# Minibinder substitutions against an IclR family transcriptional regulator

The target is an IclR family transcriptional regulator.

Target sequence: MSTSNQPARRVLRLLFVLQGHTLEGLRLKQVADAIQATPSTALRDLELLADEGIAERIPGRDEYWRLSPRLVQLARAHEQELARVRQRLDETEQRYSRNPN

Starting binder: SDEEDLEELKEMMLELLDSTEKLMKKNGVEDDEFLNELLEHARKLAEEVKDDEGIENAIIAIIRAIAAIDYAIEEKKAEEESS

Structure prediction before any mutation:
């Protein structure tokens, strides 16, 4: 197993586990059991995701972990920027299409 | 080999996106154009992964798609409960 892909595999496993549980969240032990790791390893991985803004403890329920709702805001902002870029490109193409040459 | 490890990682990415799509369908958000664009973008990036930069870009797109879909499902359930 290549060590170059191991961090990516750990992130993907955590996404598999956290997916679908954003309302109720998961306790550390649930996460650890699901990825077949010790609680200390699972906590370290969750804290790394939290540092990146990917996961968070649920506000007011510190023992529960979830995917950060901030990711939704970032995805929406990114899509809005892509839509604006696409609009500008379409307008440029229309100007070129109107060129009689 | 590194190529075999990369193909296994791509399979994990695609399996996760398939699971995400099933959640969309199960929860009645499969017709949302924004969510489908996020999912398709992530799938394309996962299929095209060839190096570490590609892995990072695919994972970011996957994270965005999963989070957007999870929270759209939560929003839909909240609306149904309040009506």
């Amino acid at each position: 197993m290549s060590t170059s892909n191991q961090p990516a595999r750990r992130v993907l496993r955590l996404l598999f586990v956290l997916q679908g549980h954003t309302l109720e969240g998961l306790r550390l032990k649930q996460v650890a059991d699901a990825i077949q790791a010790t609680p200390s390893t699972a906590l370290r991985d969750l804290e790394l995701l939290a540092d990146e803004g990917i996961a968070e403890r649920i506000p007011g329920r510190d023992e529960y972990w979830r995917l950060s709702p901030r990711l939704v805001q970032l995805a929406r902002a990114h899509e809005q920027e892509l839509a604006r870029v696409r609009q500008r490109l379409d307008e440029t193409e229309q100007r070129y299409s109107r060129n009689p040459n | 080999s590194d190529e075999e490890d990369l193909e296994e990682l791509k399979e994990m990415m695609l399996e996760l996106l398939d699971s995400t799509e099933k959640l969309m369908k199960k929860n009645g958000v499969e017709d949302d154009e924004f969510l489908n664009e996020l999912l398709e973008h992530a799938r394309k990036l996962a299929e095209e992964v060839k190096d570490d930069e590609g892995i990072e870009n695919a994972i970011i797109a996957i994270i965005r798609a999963i989070a957007a879909i999870d929270y759209a499902i939560e929003e839909k359930k909240a609306e149904e409960e309040s009506s």

All structures here are computer models, and each effect on binding is predicted from them rather than measured.

## Contacts around the edge of the site

The first step changes the binder's leucine 23 to phenylalanine and glutamate 74 to arginine. In the starting design, our initial template, these rest against the target's Gln19 and Leu23, respectively. The pair is expected to reduce affinity and is dropped. The new phenylalanine meets target Gly20, while the arginine still touches target Leu23 but lies near target Arg66. Repulsion between those positive charges is a plausible cause.

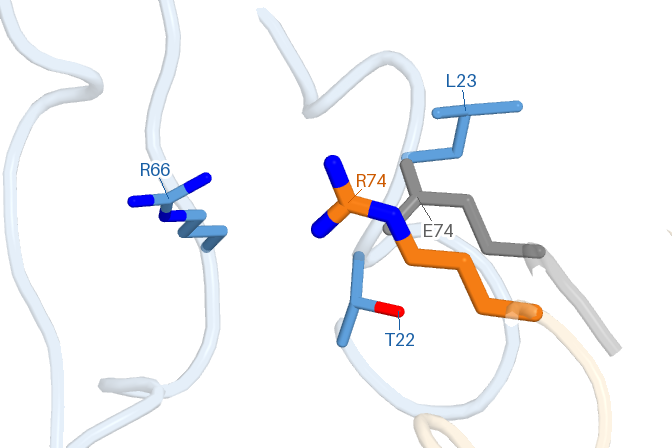
Glutamate 74 to arginine, with the old side chain gray, the new one orange, and target Thr22, Leu23 and Arg66 blue. Dashes in these pictures mark polar contacts in a single prediction; the discussion ignores those that don't recur across predictions.

Next come serine 19 to threonine and tyrosine 71 to threonine. The serine hydrogen bonds to target Gln19, while the tyrosine lies against target Thr22, Pro69 and Val72 and bonds to the backbone of target Leu67. Predicted affinity falls, so the template stays. Both threonines only graze the target, and new contacts from binder Thr20, Asp70 and Glu74 apparently cannot make up for the lost ring and hydrogen bonds.

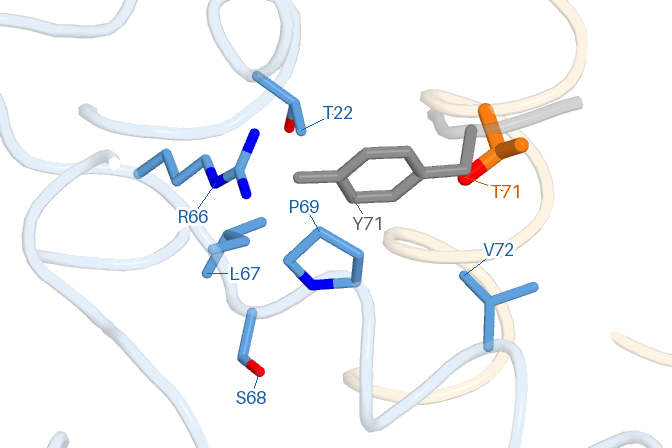
Tyrosine 71 to threonine, beside target Thr22, Leu67, Pro69 and Val72.

Leucine 9 to tyrosine is paired with aspartate 70 to glycine. The leucine sits against target Ala8, Arg9 and Leu12; the aspartate touches target Gln19 and Thr22 and hydrogen bonds to the Gly20 backbone. This step is expected to reduce affinity sharply and is discarded. No reliable bound arrangement emerges, so any explanation is tentative: tyrosine may crowd its site, while glycine removes a polar contact and tends to destabilize helices.

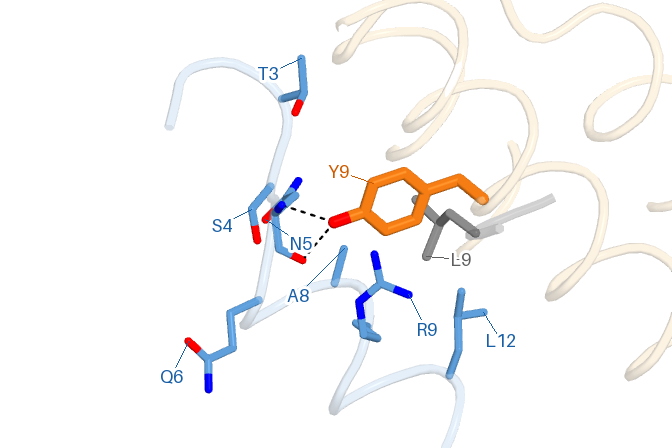
Leucine 9 to tyrosine, near target Asn5, Ala8, Arg9 and Leu12.

## Along the target helix from Ala8 to Phe16

The following step takes glutamate 8 to lysine and threonine 20 to isoleucine. The glutamate forms a salt bridge with target Arg9, and the threonine a hydrogen bond with target Gln19. A large loss of affinity is predicted, and neither substitution is kept. The binder cannot be placed with confidence. Probably lysine repels the arginine, or isoleucine leaves the glutamine short of a bonding partner, or both.

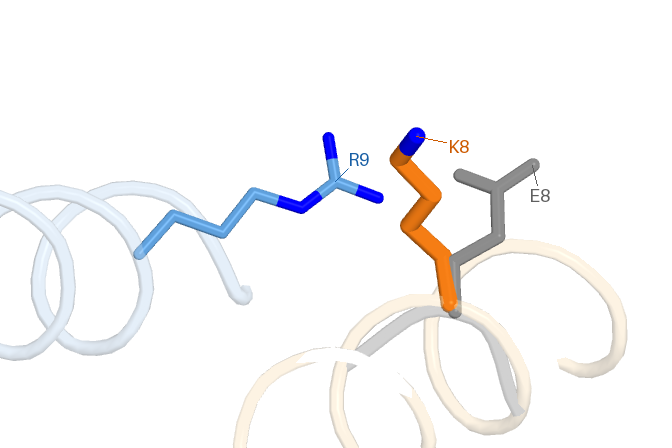
Glutamate 8 to lysine, shown with target Arg9.

Glutamate 8 to aspartate alters the same salt bridge, this time alongside isoleucine 59 to arginine, at a position touching target Ala8. Together they are expected to reduce affinity, leaving the template unchanged. Binder Asp8 hardly reaches target Arg9, while Arg59 contacts target Val11 and forms a salt bridge with target Glu52. The new ion pair may not repay shortening the acid and putting a charge among nonpolar residues.

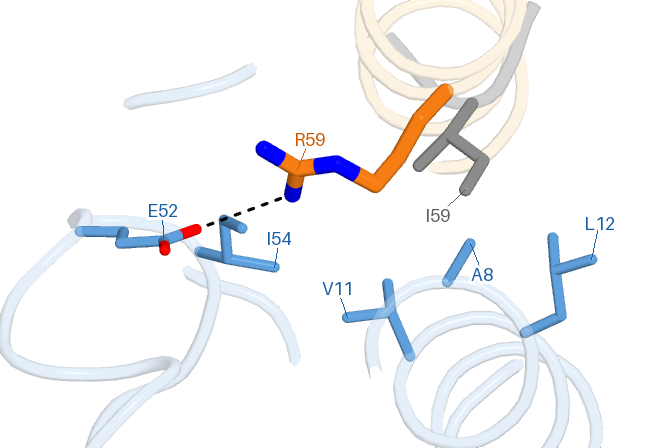
Isoleucine 59 to arginine, among target Ala8, Val11, Leu12, Glu52 and Ile54.

Now the substitutions are glutamate 15 to alanine and leucine 16 to phenylalanine. The glutamate just brushes target Phe16, whereas the leucine nestles against target Leu15 and Phe16. Modelled affinity drops steeply, and the pair is set aside. There is no dependable structure to inspect, but the leucine's closer involvement makes a poorly fitting ring the likelier problem.

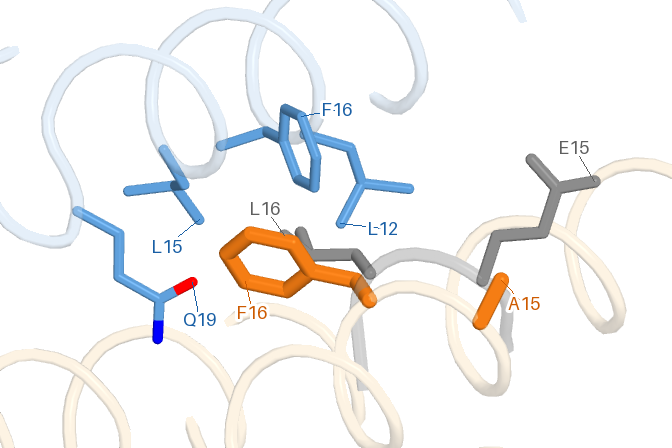
Leucine 16 to phenylalanine and glutamate 15 to alanine, with target Leu12, Leu15, Phe16 and Gln19.

Glutamate 15 to lysine is then combined with isoleucine 66 to valine. The glutamate has only its glancing contact with target Phe16, and the isoleucine leans on target Gln19. This combination is expected to enhance affinity and becomes the template. Both new residues keep those contacts, while binder Ile59 and Ile62 now reach target Leu12. The smaller valine may let the binder's third helix settle closer, though its effect cannot be separated from the lysine's.

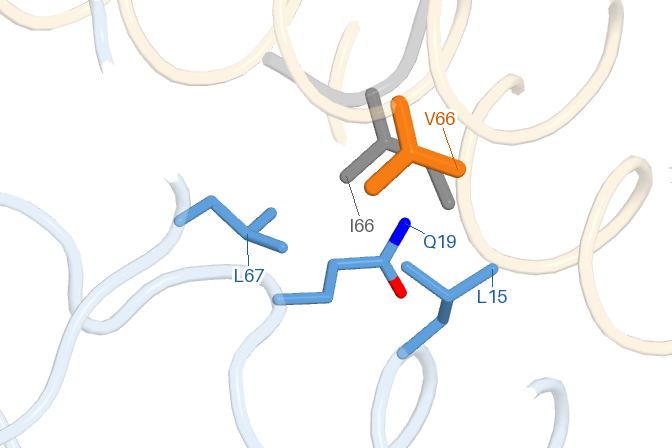
Isoleucine 66 to valine, near target Leu15, Gln19 and Leu67.

On that template, the step is aspartate 5 to glutamate with valine 66 to leucine. The aspartate makes a backbone hydrogen bond to target Arg9, and the valine touches target Gln19. The prediction is a much weaker binder, so both are dropped. Binder Glu5 only skims target Asn5 and Arg9, Leu66 meets target Leu15, and the recently gained contacts with target Leu12 disappear. The lost hydrogen bond and the extra bulk at position 66 could both contribute.

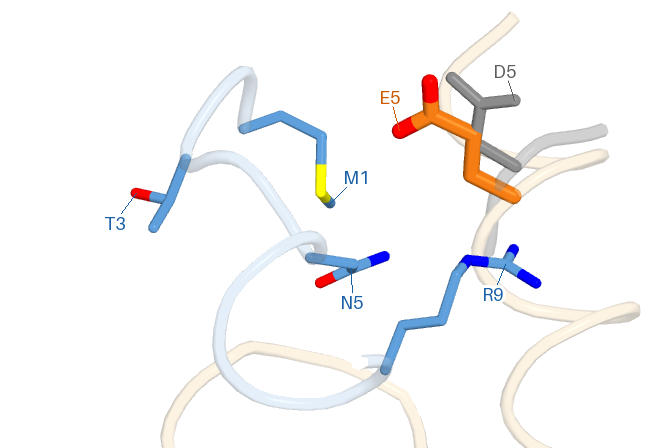
Aspartate 5 to glutamate, with target Met1, Thr3, Asn5 and Arg9.

## The patch around target Pro69 and Val72

Tyrosine 71 to asparagine comes with glutamate 75 to arginine. The tyrosine spans target Thr22, Ser68, Pro69 and Val72 and bonds to the Leu67 backbone; the glutamate has no stable partner on the target. The substitutions are expected to reduce affinity and are not retained. Binder Asn71 reaches only target Val72, and Arg75 sits near target Arg76. Lost packing and charge repulsion are both likely costs.

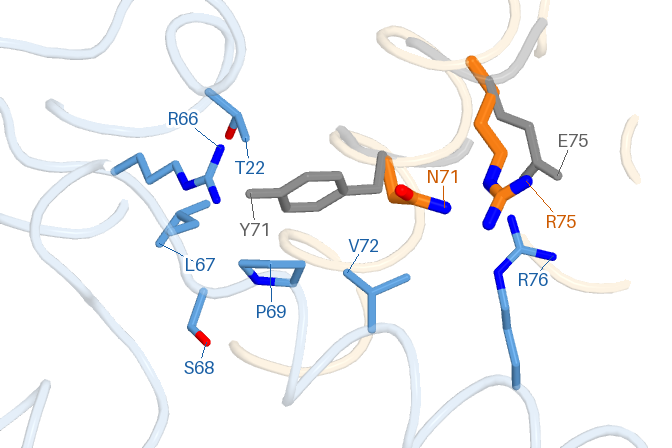
Tyrosine 71 to asparagine and glutamate 75 to arginine, beside target Thr22, Pro69, Val72 and Arg76.

Another step changes tyrosine 71 to glutamate, on that same patch, and glutamate 74 to leucine, where the binder touches target Leu23. Computed affinity declines, and the template stands. Binder Leu74 covers target Thr22 and Leu23, while Glu71 touches target Val72 and Arg76 without the backbone hydrogen bond. Binder Phe34 also loses target Ala75 and Arg76. A flexible acid seems a poor replacement for the broad tyrosine ring.

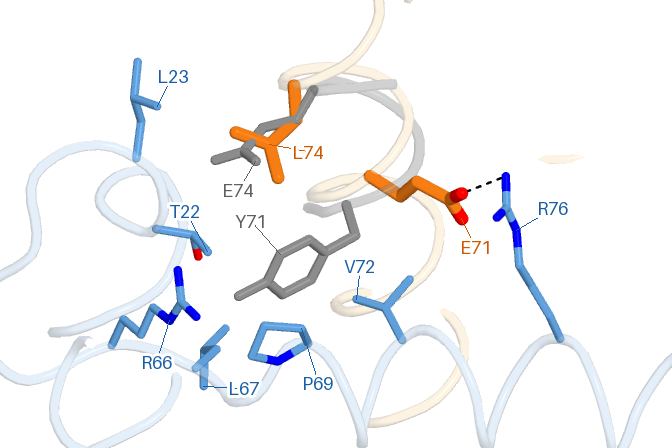
Tyrosine 71 to glutamate and glutamate 74 to leucine, with target Thr22, Leu23, Val72 and Arg76.

## Target Gln19 and the helix before it

Threonine 20 to leucine and valine 66 to phenylalanine both alter neighbours of target Gln19, which hydrogen bonds with the threonine and touches the valine. They are expected to reduce affinity greatly, and neither carries forward. The model finds no convincing placement. Two larger nonpolar side chains may crowd the glutamine while depriving it of a hydroxyl partner.

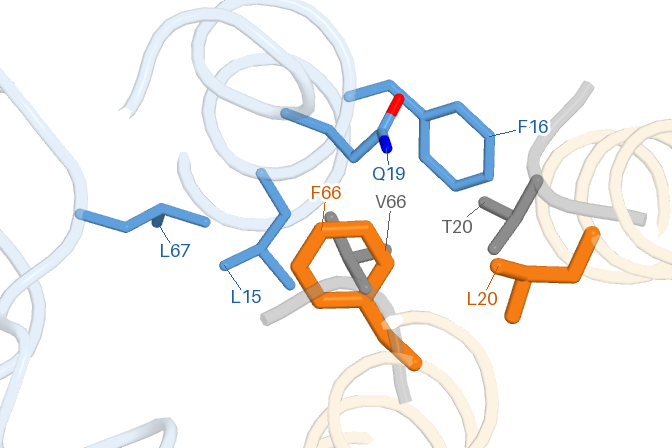
Valine 66 to phenylalanine and threonine 20 to leucine, around target Leu15, Phe16, Gln19 and Leu67.

Threonine 20 to phenylalanine replaces that hydrogen bonding residue again, now with isoleucine 55 to leucine, at a position lightly touching target Asn5 and Ala8. Predicted affinity is far lower, so the template holds. The bound geometry is again uncertain. Every nonpolar replacement of binder Thr20 has accompanied a large loss, suggesting that its small size or hydroxyl matters, although it is never changed alone.

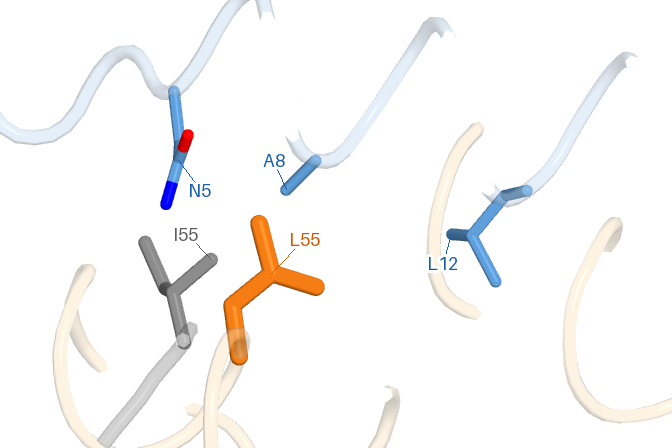
Isoleucine 55 to leucine, near target Asn5, Ala8 and Leu12.

Leucine 9 to tryptophan is tried with leucine 16 to tyrosine. The first leucine contacts target Asn5, Ala8, Arg9 and Leu12, and the second target Leu15 and Phe16. A severe reduction in affinity is expected, and the pair is rejected. With no trustworthy complex to examine, one can only infer that large, rigid rings fit this helical surface less well than leucines.

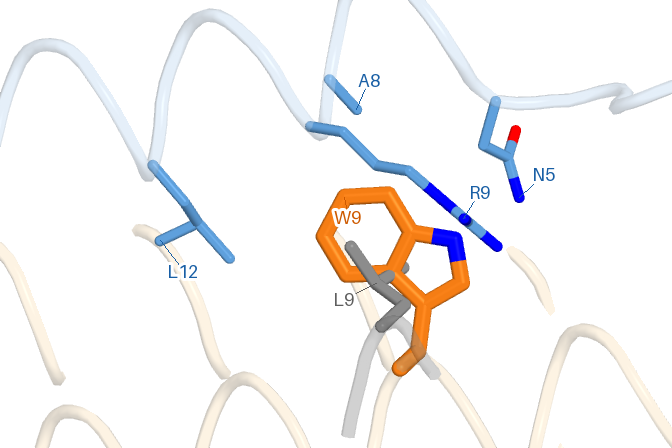
Leucine 9 to tryptophan, with target Asn5, Ala8, Arg9 and Leu12.

## The flanks and the nonpolar centre

Aspartate 5 to glutamate returns, together with tyrosine 71 to lysine. The aspartate has its backbone bond to target Arg9, and the tyrosine covers the patch around target Pro69. This step is expected to reduce affinity substantially and is discarded. Binder Glu5 keeps the bond this time and touches target Ser2, but Lys71 retains only target Val72. Losing the tyrosine probably contributes, though both designs containing Glu5 fare very poorly, so it may share the blame.

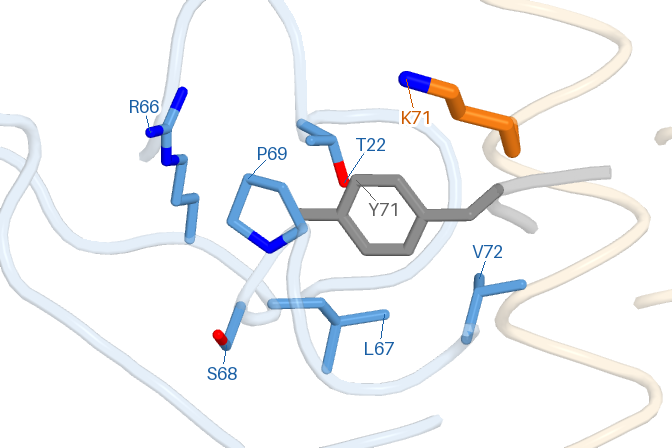
Tyrosine 71 to lysine, beside target Thr22, Arg66, Leu67, Pro69 and Val72.

The next pair is isoleucine 63 to threonine and glutamate 74 to alanine. The isoleucine sits among target Leu15, Ile54 and Leu71, and the glutamate against target Leu23. Enhanced affinity is predicted, making this the new template. Binder Thr63 keeps the same neighbours, while Ala74 barely reaches the target. Elsewhere, binder Ile59 gains target Val11, Ala67 gains target Leu67, and Asp70 hydrogen bonds to target Thr22. Threonine's own contacts do not explain the gain; perhaps one or both smaller side chains let the helix seat better.

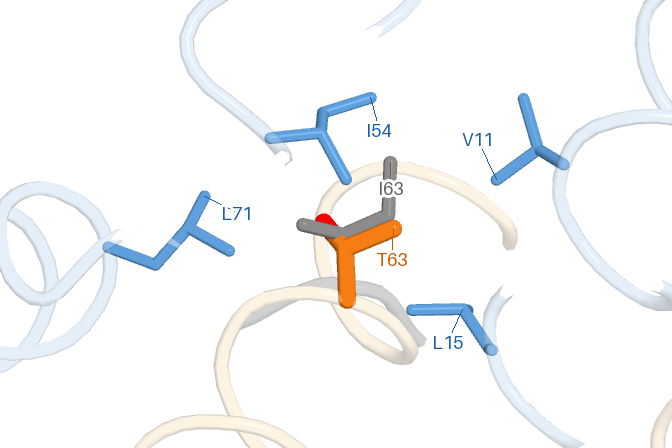
Isoleucine 63 to threonine, among target Val11, Leu15, Ile54 and Leu71.

Leucine 16 to tyrosine is then paired with glutamate 81 to leucine. The leucine lies on target Leu15 and Phe16, and the glutamate makes no lasting target contact. The step is expected to reduce affinity, so it is not adopted. Binder Tyr16 touches target Leu12 and Phe16 but leaves Leu15, and binder Ser19 loses its hydrogen bond to target Gln19. Since binder Leu81 also makes no lasting contact, the ring is the more likely cause.

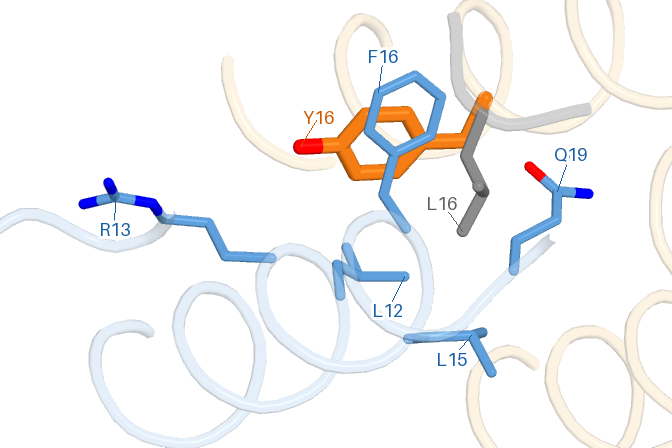
Leucine 16 to tyrosine, with target Leu12, Leu15, Phe16 and Gln19.

## The interface as a whole

The best design carries glutamate 15 to lysine, isoleucine 63 to threonine, isoleucine 66 to valine and glutamate 74 to alanine. Together they are expected to enhance affinity greatly over the start.

Final binder: SDEEDLEELKEMMLKLLDSTEKLMKKNGVEDDEFLNELLEHARKLAEEVKDDEGIENAIIAITRAVAAIDYAIAEKKAEEESS

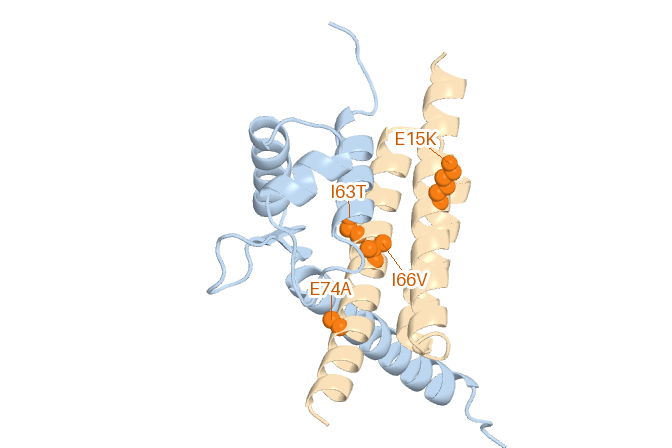
The final complex, with the target pale blue, the binder pale orange, and side chains that differ from the start as orange spheres.

On the binder's first helix, the predictions favor leucines at 9 and 16 against the target helix, Asp5 and Glu8 beside target Arg9, and the small hydroxyl residues Ser19 and Thr20 bonded to target Gln19. On the second, Phe34 covers target Ala75, Arg76 and Glu79, though it is never varied.

On the third helix, they favor Ile59 on nonpolar target surface, compact side chains at 63, 66 and 74, and Asp70 bonded to target Gly20 and Thr22. Binder Tyr71 supplies both broad packing and hydrogen bonds to target Arg66 and the Leu67 backbone, and every design replacing it is predicted to bind less well.

Because substitutions come in pairs, these individual preferences remain inferences. The predictions argue against aromatic rings at binder positions 9 and 16, nonpolar residues at 20, leucine or phenylalanine at 66, and positive charges facing the target's Arg9, Arg66 or Arg76.